Researcher: The target is the sensor histidine kinase TmoS from Candidatus Brocadiales: MSKKIMIIEDDQSFHDLYTELLEDTDYKITCTYDGVEAMKKLEEDKPDLIILDMLLDLMAGDTFFRLIRNMPEYVDIPIIVVSGYPEQAYVILKDMDKSLTFLNKTEVCEKLIGKINSRIG

The starting nanobody, numbered sequentially like the target, is: QVQLQESGGGLVQAGGSLRLSCAASGRGVSIHLFGWFRQAPGKEREFVTAIISKRGPLNYADSVKGRFTISRDNAKNTAYLQMNSLKPEDTAVYYCAGFVSFYDSPGGQLDYWGQGTQVTVSS

Predicted complex (target, then binder):
């Protein structure tokens, strides 16, 4: 059974990048464009991993993350946070989950698949 | 600083209704998301529902769908949970959470929780 990845990103060109990077894998991809859509998709089809693009805006990323951390049915889903400023995202989110994986957007092509595989592969 | 206060809990017979309120006191910080959670004795706290500013309600827990409705009054900085067709299984302490975006309160407190209000549904 193929593992499922949910991508939360408001920019279509980044969705295209993630989809291209993952096309040679057996992972099933669900694309979502904001936290409201992501919440609905979580209920319909729970993913094995979430890619959360913090560059979106703070309404989508940070609020979604904080809500999920208070929902037992979803709290254990591994999350990879992608940001152009990963140190800033780390400062904001570090106290909420020490096990978060942070990637700079410039590192995605090189490192994303390896990080996914280490968490769910 | 913001504080959250729940009200409206109590004892009600199965099939009855209650309306919970969660009032956020304090000025200068807008609650981006109000959430309702509940915890029955001996169980983990569970998500009930949430409502985001001007986007409306998010998900409802399967156990309350069609019976519970969340709403908010932004002028009063208050969220409401209308609970209809109550069942004994709804017995719990109900907690309100208020989440502020870090962009609206950089360096400040982002997550607020009320003290909880008891809801008891008798058969």
């Amino acid at each position: 059974m193929s593992k499922k990845i949910m991508i939360i990103e408001d920019d279509q060109s980044f969705h295209d990048l993630y989809t291209e990077l993952l096309e040679d894998t057996d992972y099933k991809i669900t694309c979502t464009y904001d936290g409201v859509e992501a919440m609905k998709k979580l209920e319909e089809d729970k993913p094995d991993l979430i890619i959360l693009d913090m560059l979106l805006d703070l309404m989508a990323g940070d609020t979604f993350f904080r809500l999920i951390r208070n929902m037992p049915e979803y709290v254990d889903i591994p999350i990879i946070v992608v940001s152009g400023y990963p140190e800033q995202a780390y400062v904001i989110l570090k106290d909420m989950d020490k096990s978060l994986t942070f990637l700079n957007k410039t590192e995605v092509c090189e490192k994303l698949i390896g990080k996914i595989n280490s968490r769910i592969g | 600083q913001v504080q959250l206060q729940e009200s409206g809990g109590g004892l009600v017979q199965a099939g009855g209704s209650l309306r919970l309120s969660c009032a956020a006191s304090g000025r200068g910080v807008s609650i981006h998301l109000f959430g309702w959670f509940r915890q029955a004795p001996g169980k983990e706290r569970e998500f009930v529902t949430a409502i985001i500013s001007k986007r409306g309600p998010l998900n409802y827990a399967d156990s309350v769908k069609g019976r519970f409705t969340i709403s908010r009054d932004n002028a009063k900085n208050t969220a409401y949970l209308q609970m209809n067709s109550l069942k004994p299984e709804d017995t719990a302490v109900y907690y309100c959470a208020g989440f502020v975006s870090f962009y609206d309160s950089p360096g400040g407190q982002l997550d607020y929780w009320g003290q909880g209000t008891q809801v008891t549904v008798s058969s």

Modeller: Every structure and binding effect discussed here is computed, not measured.

Researcher: Can a mutant with L to R at position 58 and S to L at 101 out-bind the starting design?

Modeller: No, it is predicted to fall far short. Originally, binder L58 in CDR2 rests against target V36, and S101 in CDR3 grazes target D62 and R66. The mutant has no reliable pose, so contacts cannot show which edit hurts.

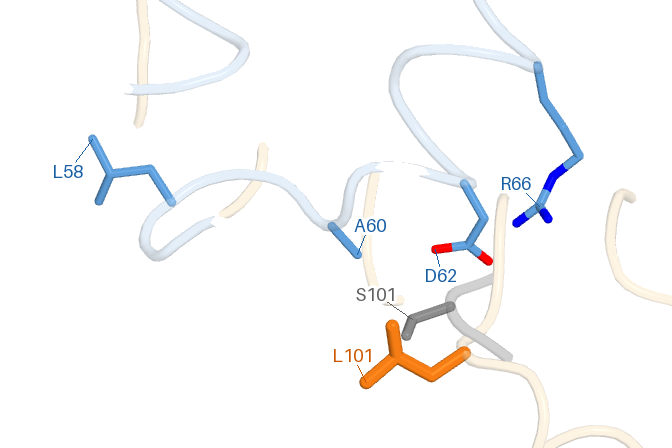
S to L at 101, old side chain gray and new orange, with target L58, A60, D62 and R66 in blue. In every panel, a dashed line is a polar contact in that particular model; only those that persist from model to model count as bonds in the text.

Researcher: Is G to V at position 56 an improvement?

Modeller: Yes, a predicted improvement, and it becomes the parent. This CDR2 glycine has no steady partner, whereas valine meets target V36, and binder I52 gains target L58. The extra hydrophobic contact probably helps.

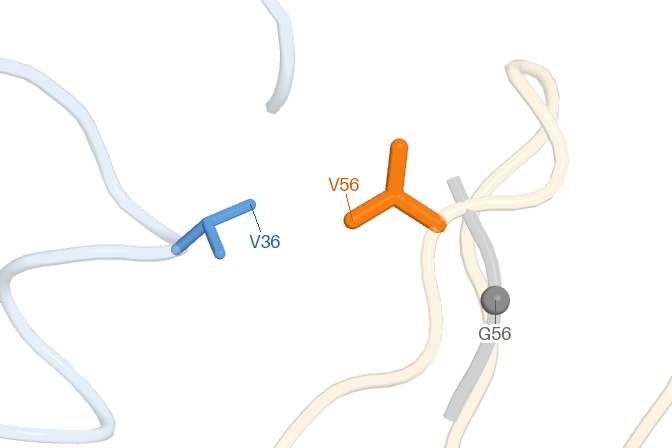
G to V at 56, with target V36.

Researcher: Is H to F at 32, with Y to H at 103, an upgrade?

Modeller: No, a large predicted downgrade. In CDR1, phenylalanine still touches target M59 and T63 but cannot make histidine's hydrogen bond to the target A60 backbone. Position 103 makes only glancing contact either way. Binder I52 and S101 also lose contacts, although N59 gains a hydrogen bond to target E43. The lost backbone bond may matter, but neither edit is isolated.

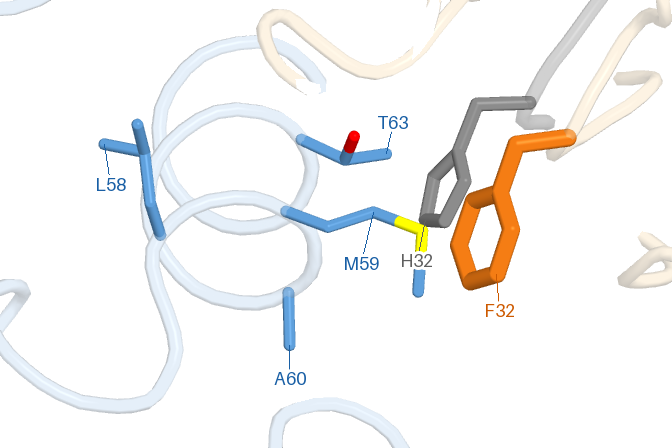
H to F at 32, with target M59, A60 and T63.

Researcher: Can H to D at 32, with L to V at 33, out-bind the parent?

Modeller: Yes, it is predicted to, and both edits carry forward. Aspartate keeps the bond to target A60 and adds one to target T63. Position 33 shifts from target L67 to M59, and binder L58 gains target M39. This suggests that 32 benefits more from hydrogen bonding than from a ring, though valine may contribute.

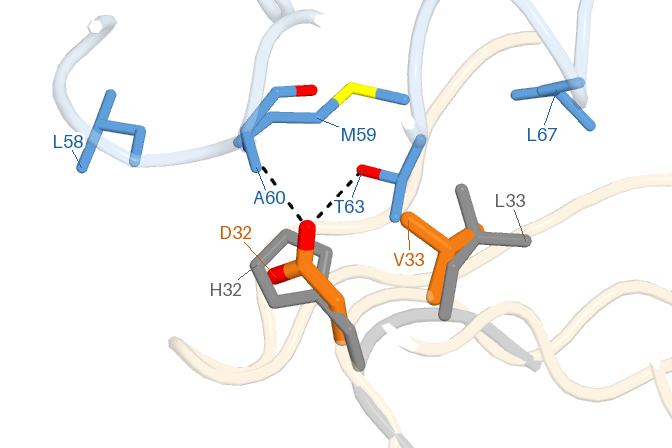
H to D at 32 and L to V at 33, with target M59, A60, T63 and L67.

Researcher: Does I to M at 52 improve on that parent?

Modeller: No, it is modelled as a large step backward. Methionine keeps isoleucine's contacts with target L58 and M59 and adds V36, so the contacts don't explain the loss. A more flexible side chain may cost more to hold in place.

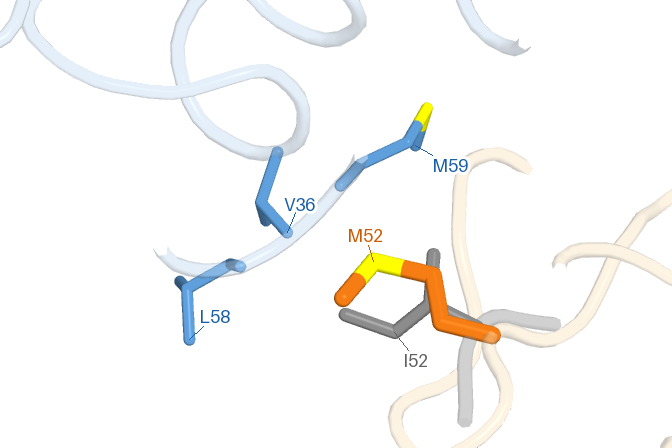
I to M at 52, with target V36, L58 and M59.

Researcher: Is F to P at 99 an upgrade?

Modeller: No, a steep computed downgrade. This CDR3 phenylalanine lies across target helix residues T63, R66 and L67, and the mutant cannot be placed with confidence. Proline removes that aromatic surface and may distort the loop.

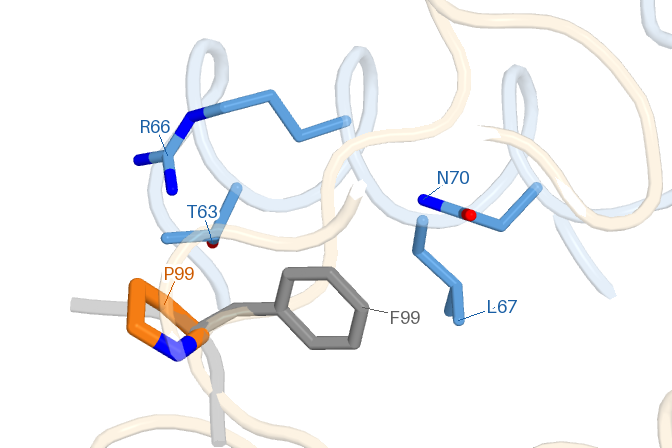
F to P at 99, overlaid on the parent's pose, with target T63, R66, L67 and N70.

Researcher: Can V to F at 100, with L to F at 110, beat the parent?

Modeller: No, its predicted binding falls far short. Position 100 keeps its backbone hydrogen bond to target R66, but 110 loses its own, while touching target R66 and I92. Binder D32 loses its bond to target A60, though V33 and S101 gain contacts with target T63. The added bulk may shift how the loops sit.

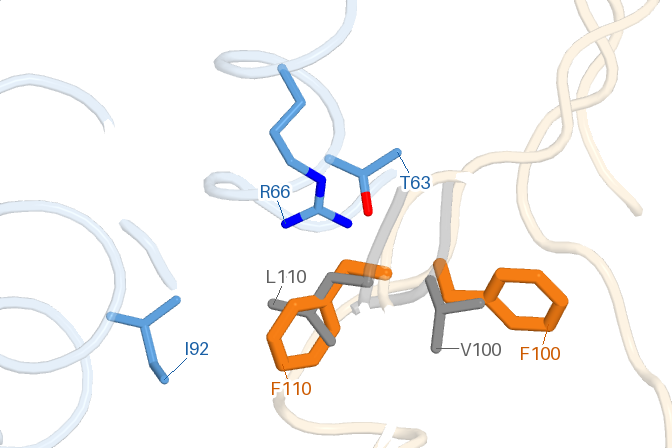
V to F at 100 and L to F at 110, with target T63, R66 and I92.

Researcher: Is I to T at 52, with Y to L at 103, an improvement?

Modeller: No, it is predicted to be on par, so the parent stays. Threonine keeps target L58 but loses M59. Position 103 moves from target L55 to Y85, and binder F102 gains target Y90 and L93. Gains and losses may cancel.

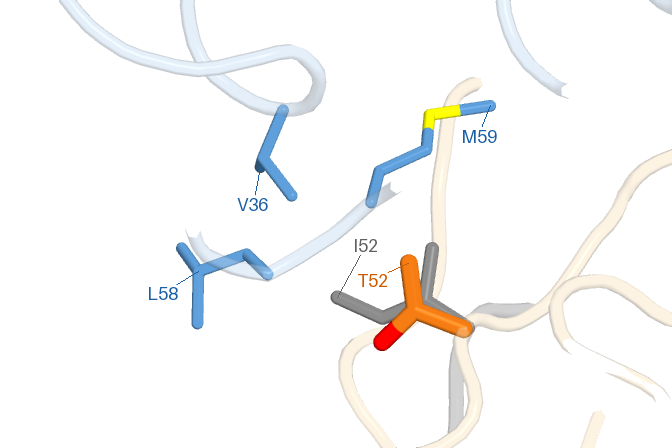
I to T at 52, with target V36, L58 and M59.

Researcher: Is F to Y at 102 an upgrade?

Modeller: No, a sideways move in the predictions, and it isn't kept. Both residues touch target I92 and bond to target D62 through their backbone. Tyrosine adds a hydrogen bond to target Q88, which perhaps only repays the cost of taking its hydroxyl out of water.

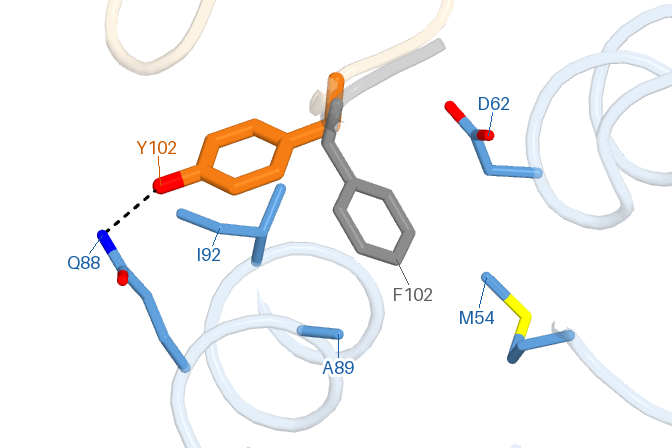
F to Y at 102, with target D62, Q88 and I92.

Researcher: Can F to S at 102, with L to Y at 110, out-bind the parent?

Modeller: No, it is expected to fall far short. Serine adds a hydrogen bond to target D62 and still touches I92, but offers much less nonpolar surface. Tyrosine stays against target R66 without leucine's backbone bond, echoing phenylalanine at 110. Either edit could be responsible.

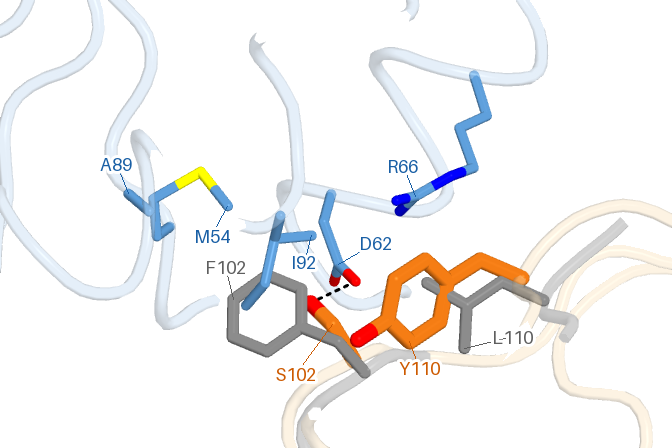
F to S at 102 and L to Y at 110, with target D62, R66 and I92.

Researcher: Is A to M at 50, with I to V at 52, an improvement?

Modeller: No, a big predicted step backward. Position 50 reaches beyond target L67 to M39 and M59, while 52 trades target L58 for V36. Binder F47 loses target L67, so methionine may be crowding a space that suits alanine, though valine could share the blame.

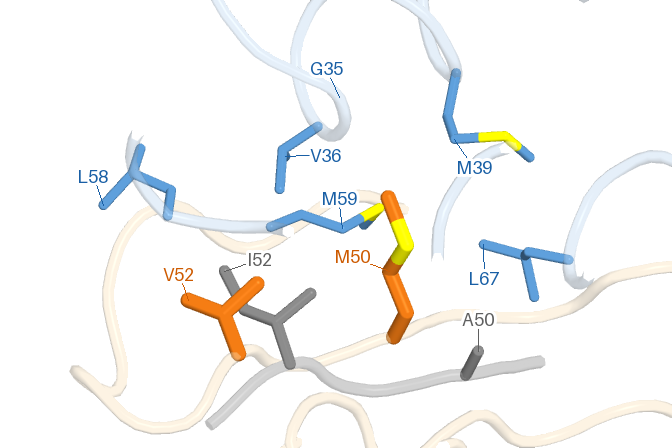
A to M at 50 and I to V at 52, with target V36, M39, L58, M59 and L67.

Researcher: Is D to Y at 111 an upgrade?

Modeller: No, a large downgrade in modelled binding. Aspartate forms a salt bridge with target R66, which neutral tyrosine only brushes. Binder L110 also loses its backbone bond to that arginine, suggesting that the charge pair holds it in position.

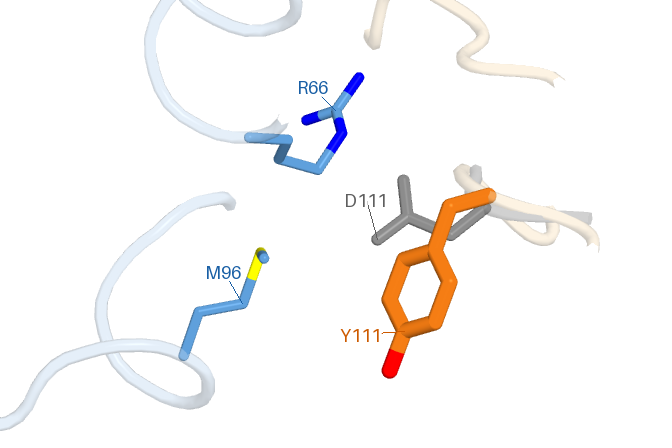
D to Y at 111, with target R66 and M96.

Researcher: Can N to L at 59 out-bind the parent?

Modeller: No, it is predicted to fall short. Asparagine hydrogen-bonds to the backbone of target M39. Leucine touches target M39 and E43 but has no polar side-chain group to make that bond, which likely explains the drop.

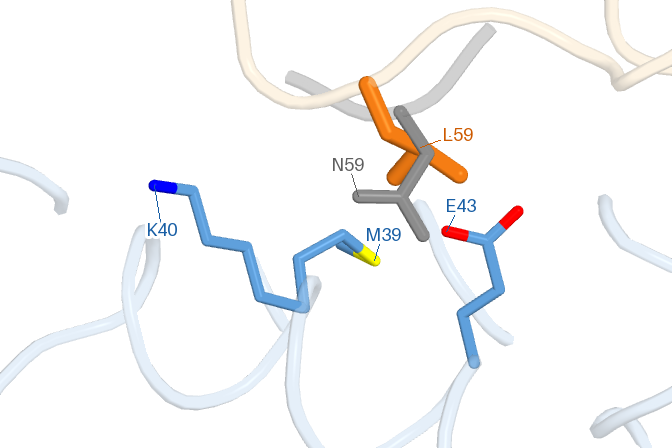
N to L at 59, with target M39, K40 and E43.

Researcher: Is Y to F at 103, with G to N at 107, an improvement?

Modeller: Yes, a computed improvement, and both edits enter the parent. Tyrosine contacts target L55, while phenylalanine also reaches M54 and Y90, and binder F102 gains target Y90 and L93. Position 107 goes from no steady contact to skimming target I92. Dropping the hydroxyl plausibly suits this hydrophobic patch, but asparagine may also shape the loop.

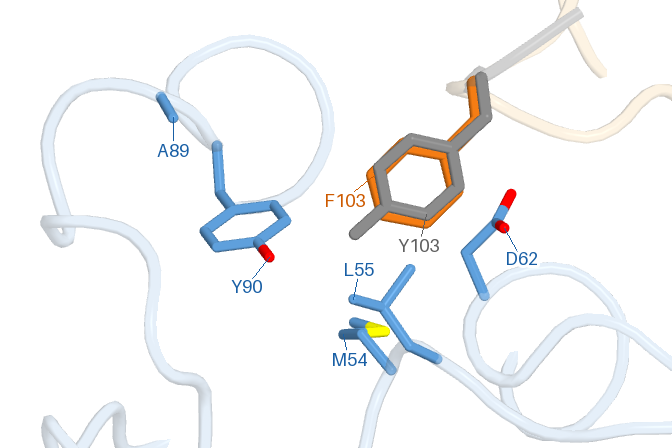
Y to F at 103, with target M54, L55 and Y90.

Researcher: On this parent, is I to M at 52 an upgrade?

Modeller: No, it is a predicted downgrade. Methionine gives up target L58 and M59 for V36, and binder K54 loses target L58 too. A new hydrogen bond from binder N59 to target E43 apparently doesn't compensate.

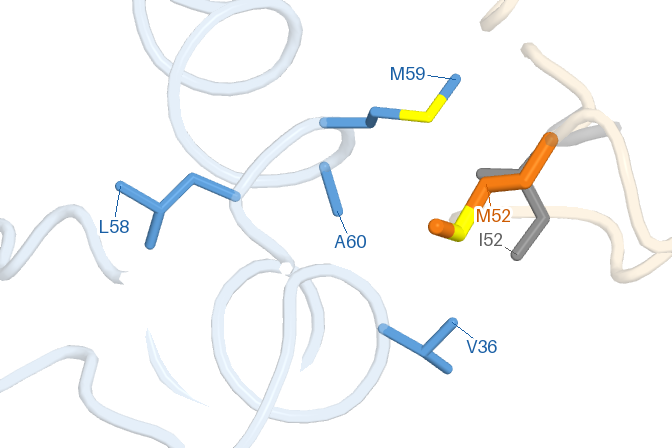
I to M at 52, with target V36, L58, M59 and A60.

Researcher: Which design is best overall?

Modeller: The one carrying D32, V33, V56, F103 and N107, predicted to bind far better than the start: QVQLQESGGGLVQAGGSLRLSCAASGRGVSIDVFGWFRQAPGKEREFVTAIISKRVPLNYADSVKGRFTISRDNAKNTAYLQMNSLKPEDTAVYYCAGFVSFFDSPNGQLDYWGQGTQVTVSS

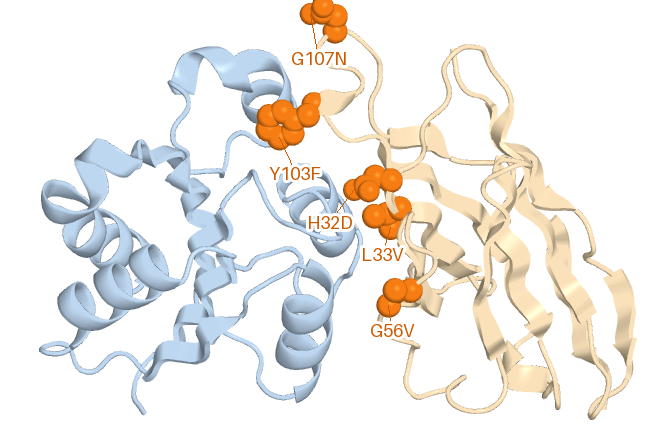
The final complex, with the target pale blue, the binder pale orange and side chains that differ from the start as orange spheres.

Researcher: What does this target want from a binder?

Modeller: The predictions favor a CDR3 that surrounds target R66, with an acid at 111, phenylalanine at 99, and backbone hydrogen bonds from V100 and L110. Aromatic rings at binder 102 and 103 suit the patch around target M54, L55, Y90 and I92.

Elsewhere on the binder, they favor hydrogen-bonding side chains at 32 and 59 to meet the target backbone, and compact hydrophobic ones at 33, 50, 52 and 56. Framework F37, F47 and W113 cover target L67, N70 and M71, while binder K65 pairs with target E43.

They disfavor methionine at 52, leucine at 59, proline at 99 and tyrosine at 111. Rings at 100 and 110, phenylalanine at 32, methionine at 50, serine at 102, and arginine at 58 with leucine at 101 also look risky, though that evidence comes only from paired edits.